# Reading an Antibody Interface on a PilZ Domain, One Mutation at a Time

## The two partners and the site

The target was a PilZ domain-containing protein from an unclassified member of the Acidobacteriota. PilZ domains are best known as sensors of the bacterial messenger cyclic di-GMP.

Target sequence: MVPGKTTSRPATSPSRRLTSRVPTPGDVWVYWRCHGREDVSRVRDMSMGGLFIETSEPKDEGVRARLDFLVQEGQIRADAEVRHASSGIGLGLKFTALSEQDRPKLAALLTRLRAARNSH

The binder was an antibody Fv made of two chains, VH and VL, each numbered here sequentially from its own first residue.

Starting VH and VL sequences: VH: EVQLVQSGAEVKKPGESLKISCKGSGYTFEDYKIGWVRQMPGKGLEWMGIIDPEDSNTRYSPSFQGQVTISADKSISTAYLQWSSLKASDTAMYYCARNQGFFFRLDFWGQGTLVTVSS VL: DIVMTQSPDSLAVSLGERATINCKSSQSVLHKKANIHFLAWYQQKPGQPPKLLIYWGNFLASGVPDRFSGSGSGTDFTLTISSLQAEDVAVYYCQQSYGDPLTFGQGTKVEIK

The two are predicted to dock like this:
């Protein structure tokens, strides 16, 4: 379906599984705090390595953000860094810290989201 | 690991000033808001207010607005609660607690500071 | 302000028996889009600070024994201790974080019968 840019390599690498983004079906919301600004935004897509949040807020690449997910898997807290901004659309964030307690819950969330996408 | 350590118990007279402290460790202090909770002797918990140490933005419960001052010094990872003129009715246990964003759940608590105000 | 009302004010329960504490909020504490209830339960043992037990209505906080559970929705919530232990003697508080200011219930004292 999506023409244009693709990776040049077939899937099975740990990097694609761990960093490949899944679209969220609108049921993933995240509280984020960045330079004294805070909001709750919808997550467009995410992976074990990062996420894209929908927001029109101003962007500062390299700035640290704190994340707390509103998901049925329970508390998932993460630190992230703003890696890029799409003006008026949102922010791409890379996770920089995630506790050992919360890592399994993030993995469970991604499993649920991937399962939901595949059932279409 | 995450710890909030409060200053020691205080015995004061009405009209005196007081500033008690809450020092956070085991995390990046300015990443979490600090709330203050009062517990009067034999009573339940009352939320007093909250501060964001990143920019010192402070909000008070209406019951405590103008009665106390909440402040923070992120350079030493410390939040403060202070009175300019104590009353006997300020006799209580005061807790600081770590709080986060819109969720406002208090996931780590200090050990408490007992303030006794009497003649 | 969202008023949190607990019942009973106190209860006495035999060791090993079930204890049930109710909490009612004057308004819904549900974040509808995320389907998350902004309700927490705290335990305060004698002489100690409060400790977070349950968040979002039914999630156990880290290190909390699984004999504790939370349930309910909307405005009516329940904390259950499935088999009371001696160390569970405490006052239990519900707390909403949906509205500003944060508010606590008045507390429920649990004792051994």
């Amino acid at each position: 379906m999506v023409p244009g840019k693709t990776t040049s390599r077939p899937a099975t690498s740990p990097s694609r599984r761990l960093t490949s983004r899944v679209p969220t079906p609108g049921d993933v919301w995240v509280y984020w705090r960045c330079h004294g600004r805070e909001d709750v935004s919808r997550v467009r897509d995410m992976s074990m390595g990062g996420l894209f949040i929908e927001t029109s807020e101003p962007k500062d690449e390299g700035v640290r953000a704190r994340l707390d997910f509103l998901v049925q898997e329970g508390q998932i807290r993460a630190d992230a860094e703003v890696r890029h901004a799409s003006s008026g659309i949102g922010l791409g964030l890379k996770f920089t810290a995630l506790s050992e307690q919360d890592r399994p819950k993030l993995a469970a969330l991604l499993t649920r989201l991937r399962a939901a996408r595949n059932s279409h | 690991e995450v710890q909030l350590v409060q200053s020691g118990a205080e015995v004061k007279k009405p009209g005196e000033s007081l500033k008690i402290s809450c020092k956070g460790s085991g995390y990046t202090f300015e990443d979490y808001k600090i709330g203050w909770v009062r517990q009067m002797p034999g009573k339940g918990l009352e939320w007093m207010g909250i501060i964001d140490p990143e920019d010192s933005n402070t909000r008070y419960s209406p019951s405590f607005q103008g009665q106390v001052t909440i402040s923070a010094d992120k350079s030493i990872s410390t939040a403060y609660l202070q009175w300019s003129s104590l009353k006997a009715s300020d006799t209580a246990m005061y807790y600081c607690a770590r709080n986060q964003g819109f969720f406002f759940r208090l996931d780590f608590w200090g050990q408490g500071t007992l303030v006794t105000v009497s003649s | 302000d969202i008023v949190m009302t607990q019942s009973p004010d106190s209860l006495a329960v035999s060791l090993g028996e079930r204890a049930t504490i109710n909490c009612k909020s004057s308004q819904s504490v549900l974040h509808k889009k995320a389907n998350i209830h902004f309700l927490a339960w705290y335990q305060q043992k004698p002489g100690q600070p409060p400790k977070l037990l349950i968040y979002w209505g039914n999630f156990l906080a880290s290190g909390v024994p699984d004999r504790f559970s939370g349930s309910g929705s909307g405005t009516d919530f329940t904390l259950t201790i499935s088999s009371l232990q001696a160390e569970d003697v405490a006052v239990y508080y519900c707390q909403q974080s949906y509205g500003d200011p944060l508010t606590f219930g008045q507390g429920t004292k649990v004792e051994i019968k």

Every structure and every outcome described below was computed; none was measured at the bench.

The site combined two kinds of surface. One was rich in charge: the target's Arg33, Arg64, Arg66 and Arg77 lay on its strands, with Glu38, Asp68 and Asp79 among them. The other was more nonpolar, formed by Trp29, Tyr31, Val40 and Leu70, and it ran into a loop from Val71 to Gln75. In the starting model, VH met the arginines mostly through acidic residues of CDR-H1, CDR-H2 and CDR-H3, while VL and the phenylalanines of CDR-H3 covered the nonpolar part.

## CDR-L2 against the target's loop

The first round put arginine in place of Phe59 of VL. The mutation rendered the binder less potent at binding the target, by prediction, and the starting design remained the best design so far. Phe59 had packed on Gln72 and Gly74 of the target's loop. The arginine variant had no reliably modelled pose, so its new contacts could not be read. A plausible reason is that a charged side chain was a poor substitute for a nonpolar one that had been packed against the loop.

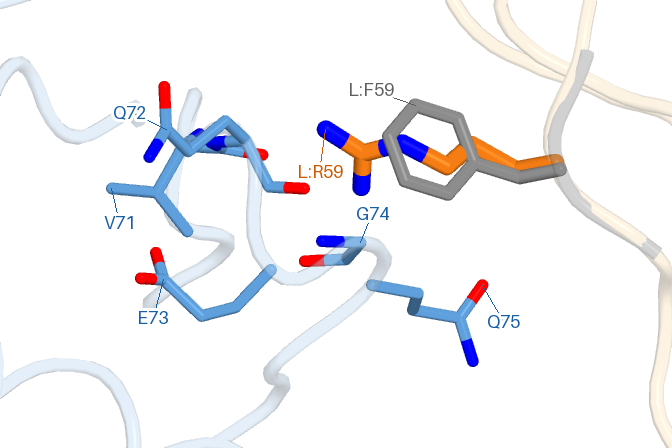
Arginine in place of Phe59 of VL, laid onto the earlier design's pose near target residues Val71 to Gln75; the old side chain is gray, the new one orange and the target's residues blue. These views use one predicted model apiece and draw its polar contacts as dashes; a bond that most other predictions lack is treated as absent in the text.

## The base of CDR-H3 and the edge of CDR-H1

The next round put glycine in place of Asp107 of VH. The substitution was predicted to reduce affinity for the target, and the starting design was kept. Asp107 had formed a salt bridge with the target's Arg77. Glycine has no side chain and so could not replace that charge pairing, which probably accounts for the loss, although this variant's pose was also too uncertain to show what took its place.

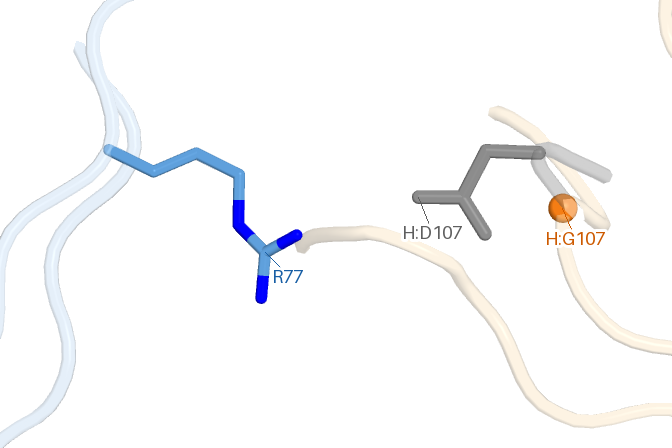
Glycine in place of Asp107 of VH, with the target's Arg77.

Tryptophan was then tried in place of Glu30 of VH, at the edge of CDR-H1. With this mutation introduced into the best design so far, predicted binding was left essentially unchanged, and the starting design was again retained. Glu30 had reached Arg33 of the target through a hydrogen bond from its backbone, not its side chain. Tryptophan made only marginal contact with the same arginine. The likely inference is that the side chain at this position mattered little.

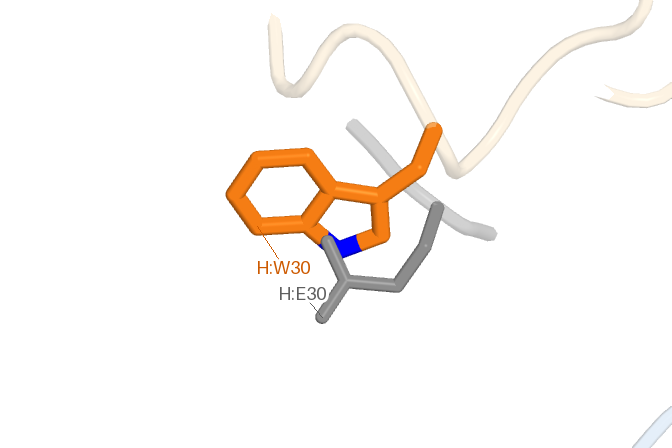
Tryptophan in place of Glu30 of VH, where no target residue is close enough to be drawn.

## Around the CDR-H3 loop and back to CDR-L2

The following round replaced Gly101 of VH, within CDR-H3, with arginine. After this mutation the binder was predicted to bind much more loosely, and the starting design stayed in place. Gly101 had made only slight contact with the target's Tyr31 and Glu38. No dependable pose emerged for the variant, so the cause could not be seen directly. Arginine is long and charged where glycine has no side chain at all, and the loop probably could not accommodate the difference.

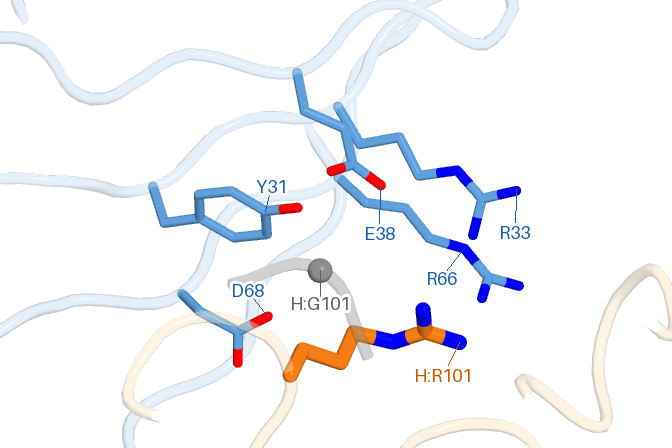
Arginine in place of Gly101 of VH, with target residues Tyr31, Arg33, Glu38, Arg66 and Asp68.

Attention returned to Phe59 of VL, this time with leucine in its place. The mutation rendered the binder neither more nor less potent at binding the target, by prediction, and the starting design was carried forward. Leucine touched Gln72 and Gly74 only lightly, where phenylalanine had packed on them. Elsewhere, Trp56 of VL lost its packing on Gln75, while Phe102 of VH gained packing on Glu38 and Ala34 of VL on Trp29. Leucine is smaller than phenylalanine but still nonpolar, which may be why the exchange was tolerated.

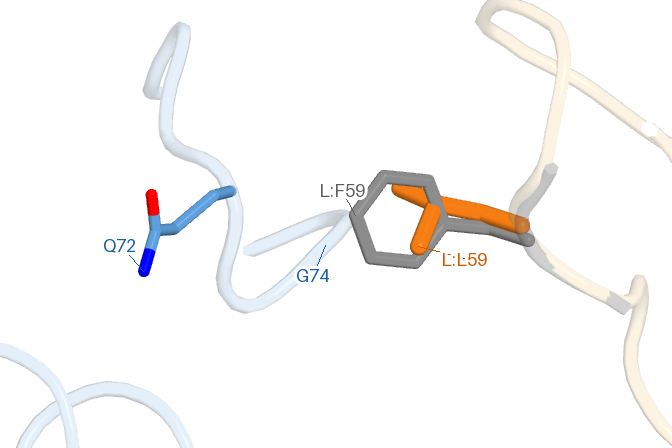
Leucine in place of Phe59 of VL, with the old binder laid onto the new pose beside the target's Gln72 and Gly74.

Next came tyrosine in place of Arg105 of VH. The substitution was predicted to enhance affinity for the target, and the variant became the best design so far. Arg105 had hydrogen-bonded to Gln75 and packed on it, but it also sat close to Arg77, a residue of like charge. Tyrosine kept the hydrogen bond to Gln75 without carrying a positive charge, and relief from that repulsion is a reasonable explanation. The neighboring contacts shifted too: Tyr32 of VH gained a hydrogen bond to Arg77, Phe103 moved from Leu70 to Val40, and Phe104 packed on Tyr31 as Phe102 withdrew from Tyr31 and Val40.

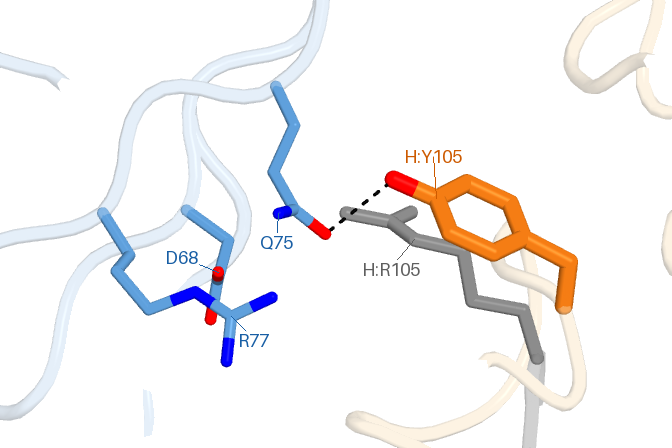
Tyrosine in place of Arg105 of VH, with target residues Asp68, Gln75 and Arg77.

On that new background, proline was placed at Phe102 of VH. With the mutation introduced into the best design so far, predicted binding was improved, and the variant carrying both Tyr105 and Pro102 was carried forward. Phe102 had been left with only a slight contact to the target's Tyr31, whereas proline packed on it. Proline is also more rigid than phenylalanine, which may have helped hold this part of the loop in a productive shape.

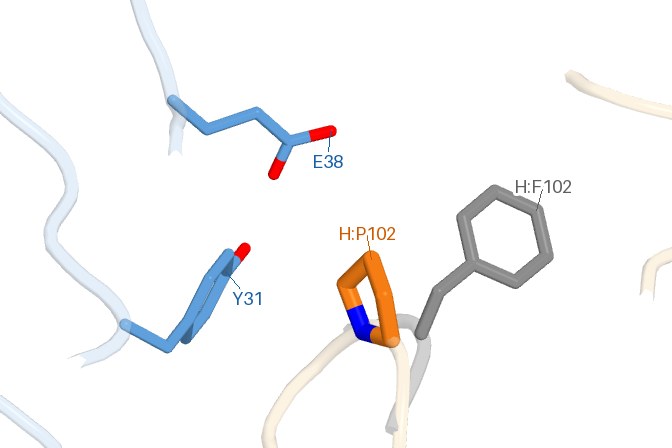
Proline in place of Phe102 of VH, with the target's Tyr31 and Glu38.

## The arginine cluster facing CDR-H1

Two rounds examined Asp31 of VH. In the best design so far it formed salt bridges with the target's Arg64 and Arg66, packed on Arg66, and made backbone hydrogen bonds to Arg33 and Arg77. It also lay near Asp79, a residue of like charge.

Tyrosine was tried in its place first. After this mutation the binder was predicted to bind more loosely, and the best design so far was unchanged. Tyrosine still packed on Arg66, and the backbone bond to Arg33 survived, but both salt bridges and the bond to Arg77 were gone. Glu54 of VH lost its salt bridge with Arg66 as well. The missing negative charge is the likely reason.

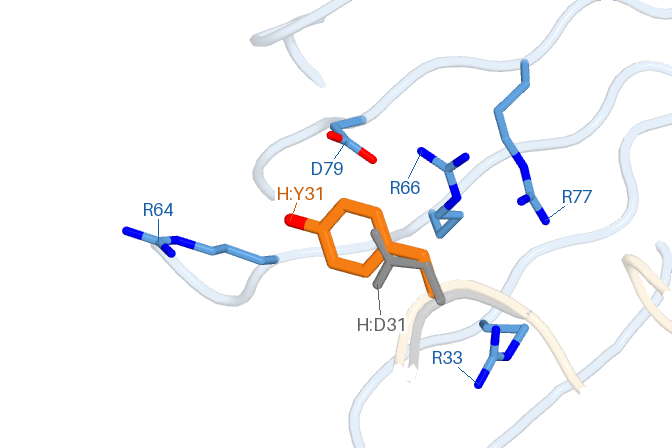
Tyrosine in place of Asp31 of VH, with target residues Arg33, Arg64, Arg66, Arg77 and Asp79.

Glutamine in place of Asp31 was the companion test. It too rendered the binder less potent at binding the target, by prediction, and was not adopted. Like tyrosine, glutamine kept the packing on Arg66 and the backbone bond to Arg33, but lost the salt bridges and the bond to Arg77. Glutamine is polar yet uncharged, so polarity alone apparently could not stand in for aspartate's charge.

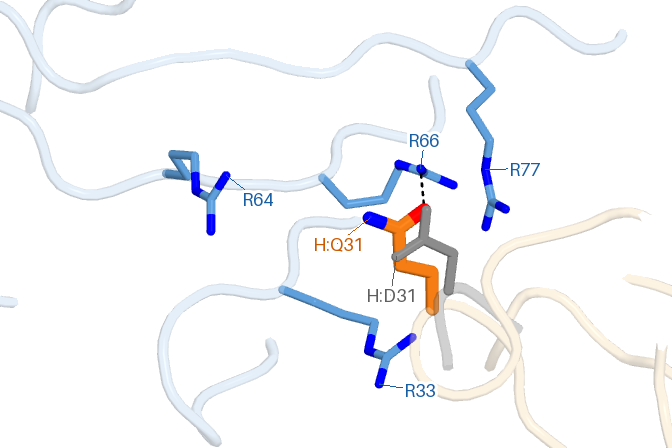
Glutamine in place of Asp31 of VH, with target residues Arg33, Arg64, Arg66 and Arg77.

## CDR-L1 and the tip of CDR-H3

The next round put phenylalanine in place of His31 of VL. The substitution was predicted to enhance affinity for the target, and the variant became the best design so far. His31 had packed on the target's Trp29. Phenylalanine did the same and also reached Leu70. Its larger, fully nonpolar ring probably suited this surface better than histidine's more polar one.

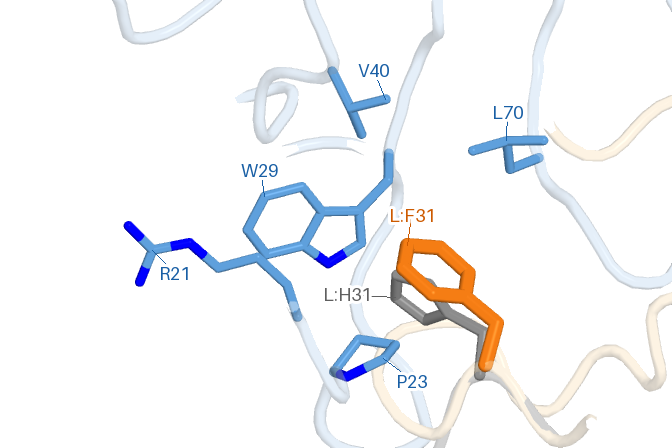
Phenylalanine in place of His31 of VL, with the old binder laid onto the new pose near target residues Arg21, Pro23, Trp29, Val40 and Leu70.

Proline was then tried at Phe103 of VH, next to the proline already in place. With this mutation introduced into the best design so far, predicted binding was weakened, and the mutation was set aside. Phe103 had packed on Val40, but proline held no stable contact with the target. Phe31 of VL took up packing on Val40, yet packing was lost by Gln100 of VH on Asp68, and by Ile36 and Phe38 of VL on Val71 and Leu70. Proline's smaller side chain probably could not fill the place of the aromatic ring.

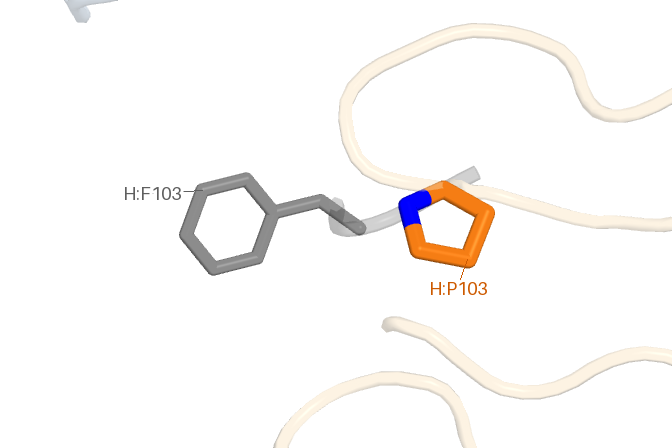
Proline in place of Phe103 of VH, with the old binder laid onto the new pose and no target residue close enough to be drawn.

Tyrosine in place of Phe104 of VH followed. After the mutation the binder was predicted to bind more loosely, and the best design so far stood. Both side chains packed on the target's Tyr31, Asp68 and Leu70, so the direct contacts do not explain the result. Elsewhere, Asp31 lost its backbone bond to Arg77 and Gln100 its packing on Asp68, while Tyr32 gained a hydrogen bond to Arg77. The added hydroxyl may have been unwelcome in a largely nonpolar setting, but that remains tentative.

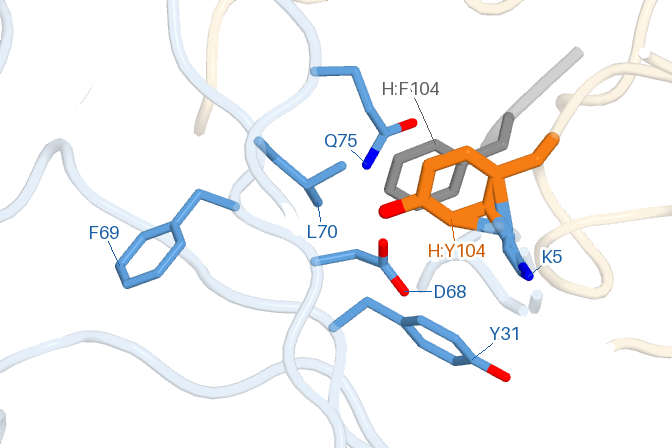
Tyrosine in place of Phe104 of VH, with target residues Lys5, Tyr31, Asp68, Phe69, Leu70 and Gln75.

Position 31 of VL was revisited with isoleucine in place of Phe31. The mutation rendered the binder much less potent at binding the target, by prediction, and phenylalanine was retained. Its packing on Trp29 and Leu70 disappeared, and isoleucine found no lasting contact of its own. Because isoleucine is also nonpolar, the aromatic ring itself seems to have been important here.

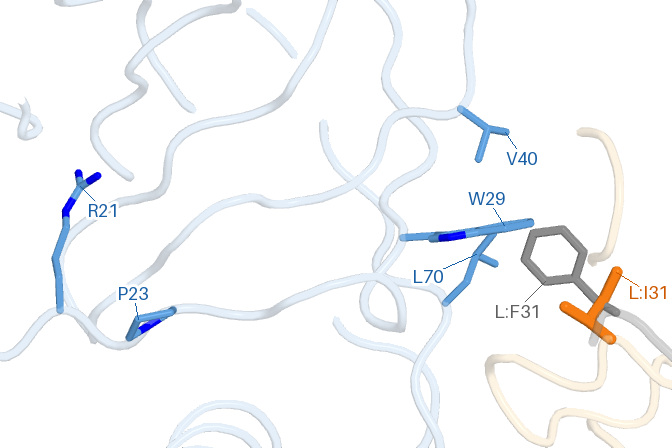
Isoleucine in place of Phe31 of VL, with target residues Arg21, Pro23, Trp29, Val40 and Leu70.

Another round placed proline at Gly101 of VH. The substitution was predicted to reduce affinity for the target, and glycine was kept. Locally the contacts looked richer: proline packed on Tyr31 and made a backbone hydrogen bond to Arg77. Those gains did not translate into a better prediction. Asp31 lost its own backbone bond to Arg77, and Gln100 lost its packing on Asp68. Glycine's backbone freedom may have been needed at this point in the loop.

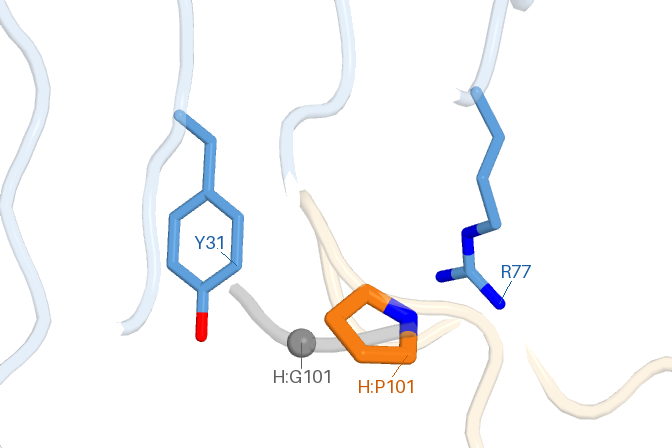
Proline in place of Gly101 of VH, with the target's Tyr31 and Arg77.

## The resulting design

The best design overall carried Tyr105 and Pro102 in VH and Phe31 in VL, and it was predicted to bind far better than the starting design.

Final VH and VL sequences: VH: EVQLVQSGAEVKKPGESLKISCKGSGYTFEDYKIGWVRQMPGKGLEWMGIIDPEDSNTRYSPSFQGQVTISADKSISTAYLQWSSLKASDTAMYYCARNQGPFFYLDFWGQGTLVTVSS VL: DIVMTQSPDSLAVSLGERATINCKSSQSVLFKKANIHFLAWYQQKPGQPPKLLIYWGNFLASGVPDRFSGSGSGTDFTLTISSLQAEDVAVYYCQQSYGDPLTFGQGTKVEIK

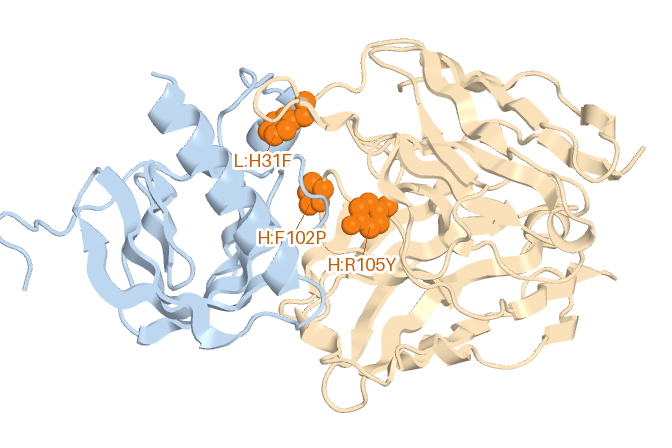
The whole final complex, with the target in pale blue, the binder in pale orange and the side chains that differ from the start as orange spheres.

## What this target wants from a binder

The predictions favor acidic side chains facing the target's arginines. In VH, Asp31 outperformed both tyrosine and glutamine, and Asp107 outperformed glycine. Asp52 and Glu54 also paired with arginines in the final model, though neither was tested. A positive charge close to Arg77 is best avoided: at VH position 105, tyrosine was favored over arginine while keeping the link to Gln75.

The nonpolar surface calls for well-placed aromatic rings. Phenylalanine was favored at VL position 31, over histidine and especially over isoleucine, and at VH positions 103 and 104. At VL position 59, phenylalanine and leucine were predicted to be equivalent and arginine worse, so a nonpolar side chain appears sufficient there.

The shape of CDR-H3 deserves equal care. Proline was favored at VH position 102 but not at 101 or 103, and position 101 did best with glycine. VH position 30, by contrast, tolerated both glutamate and tryptophan. New contacts alone are therefore an unreliable guide: a mutation can add them locally and still be predicted to weaken the interface as a whole.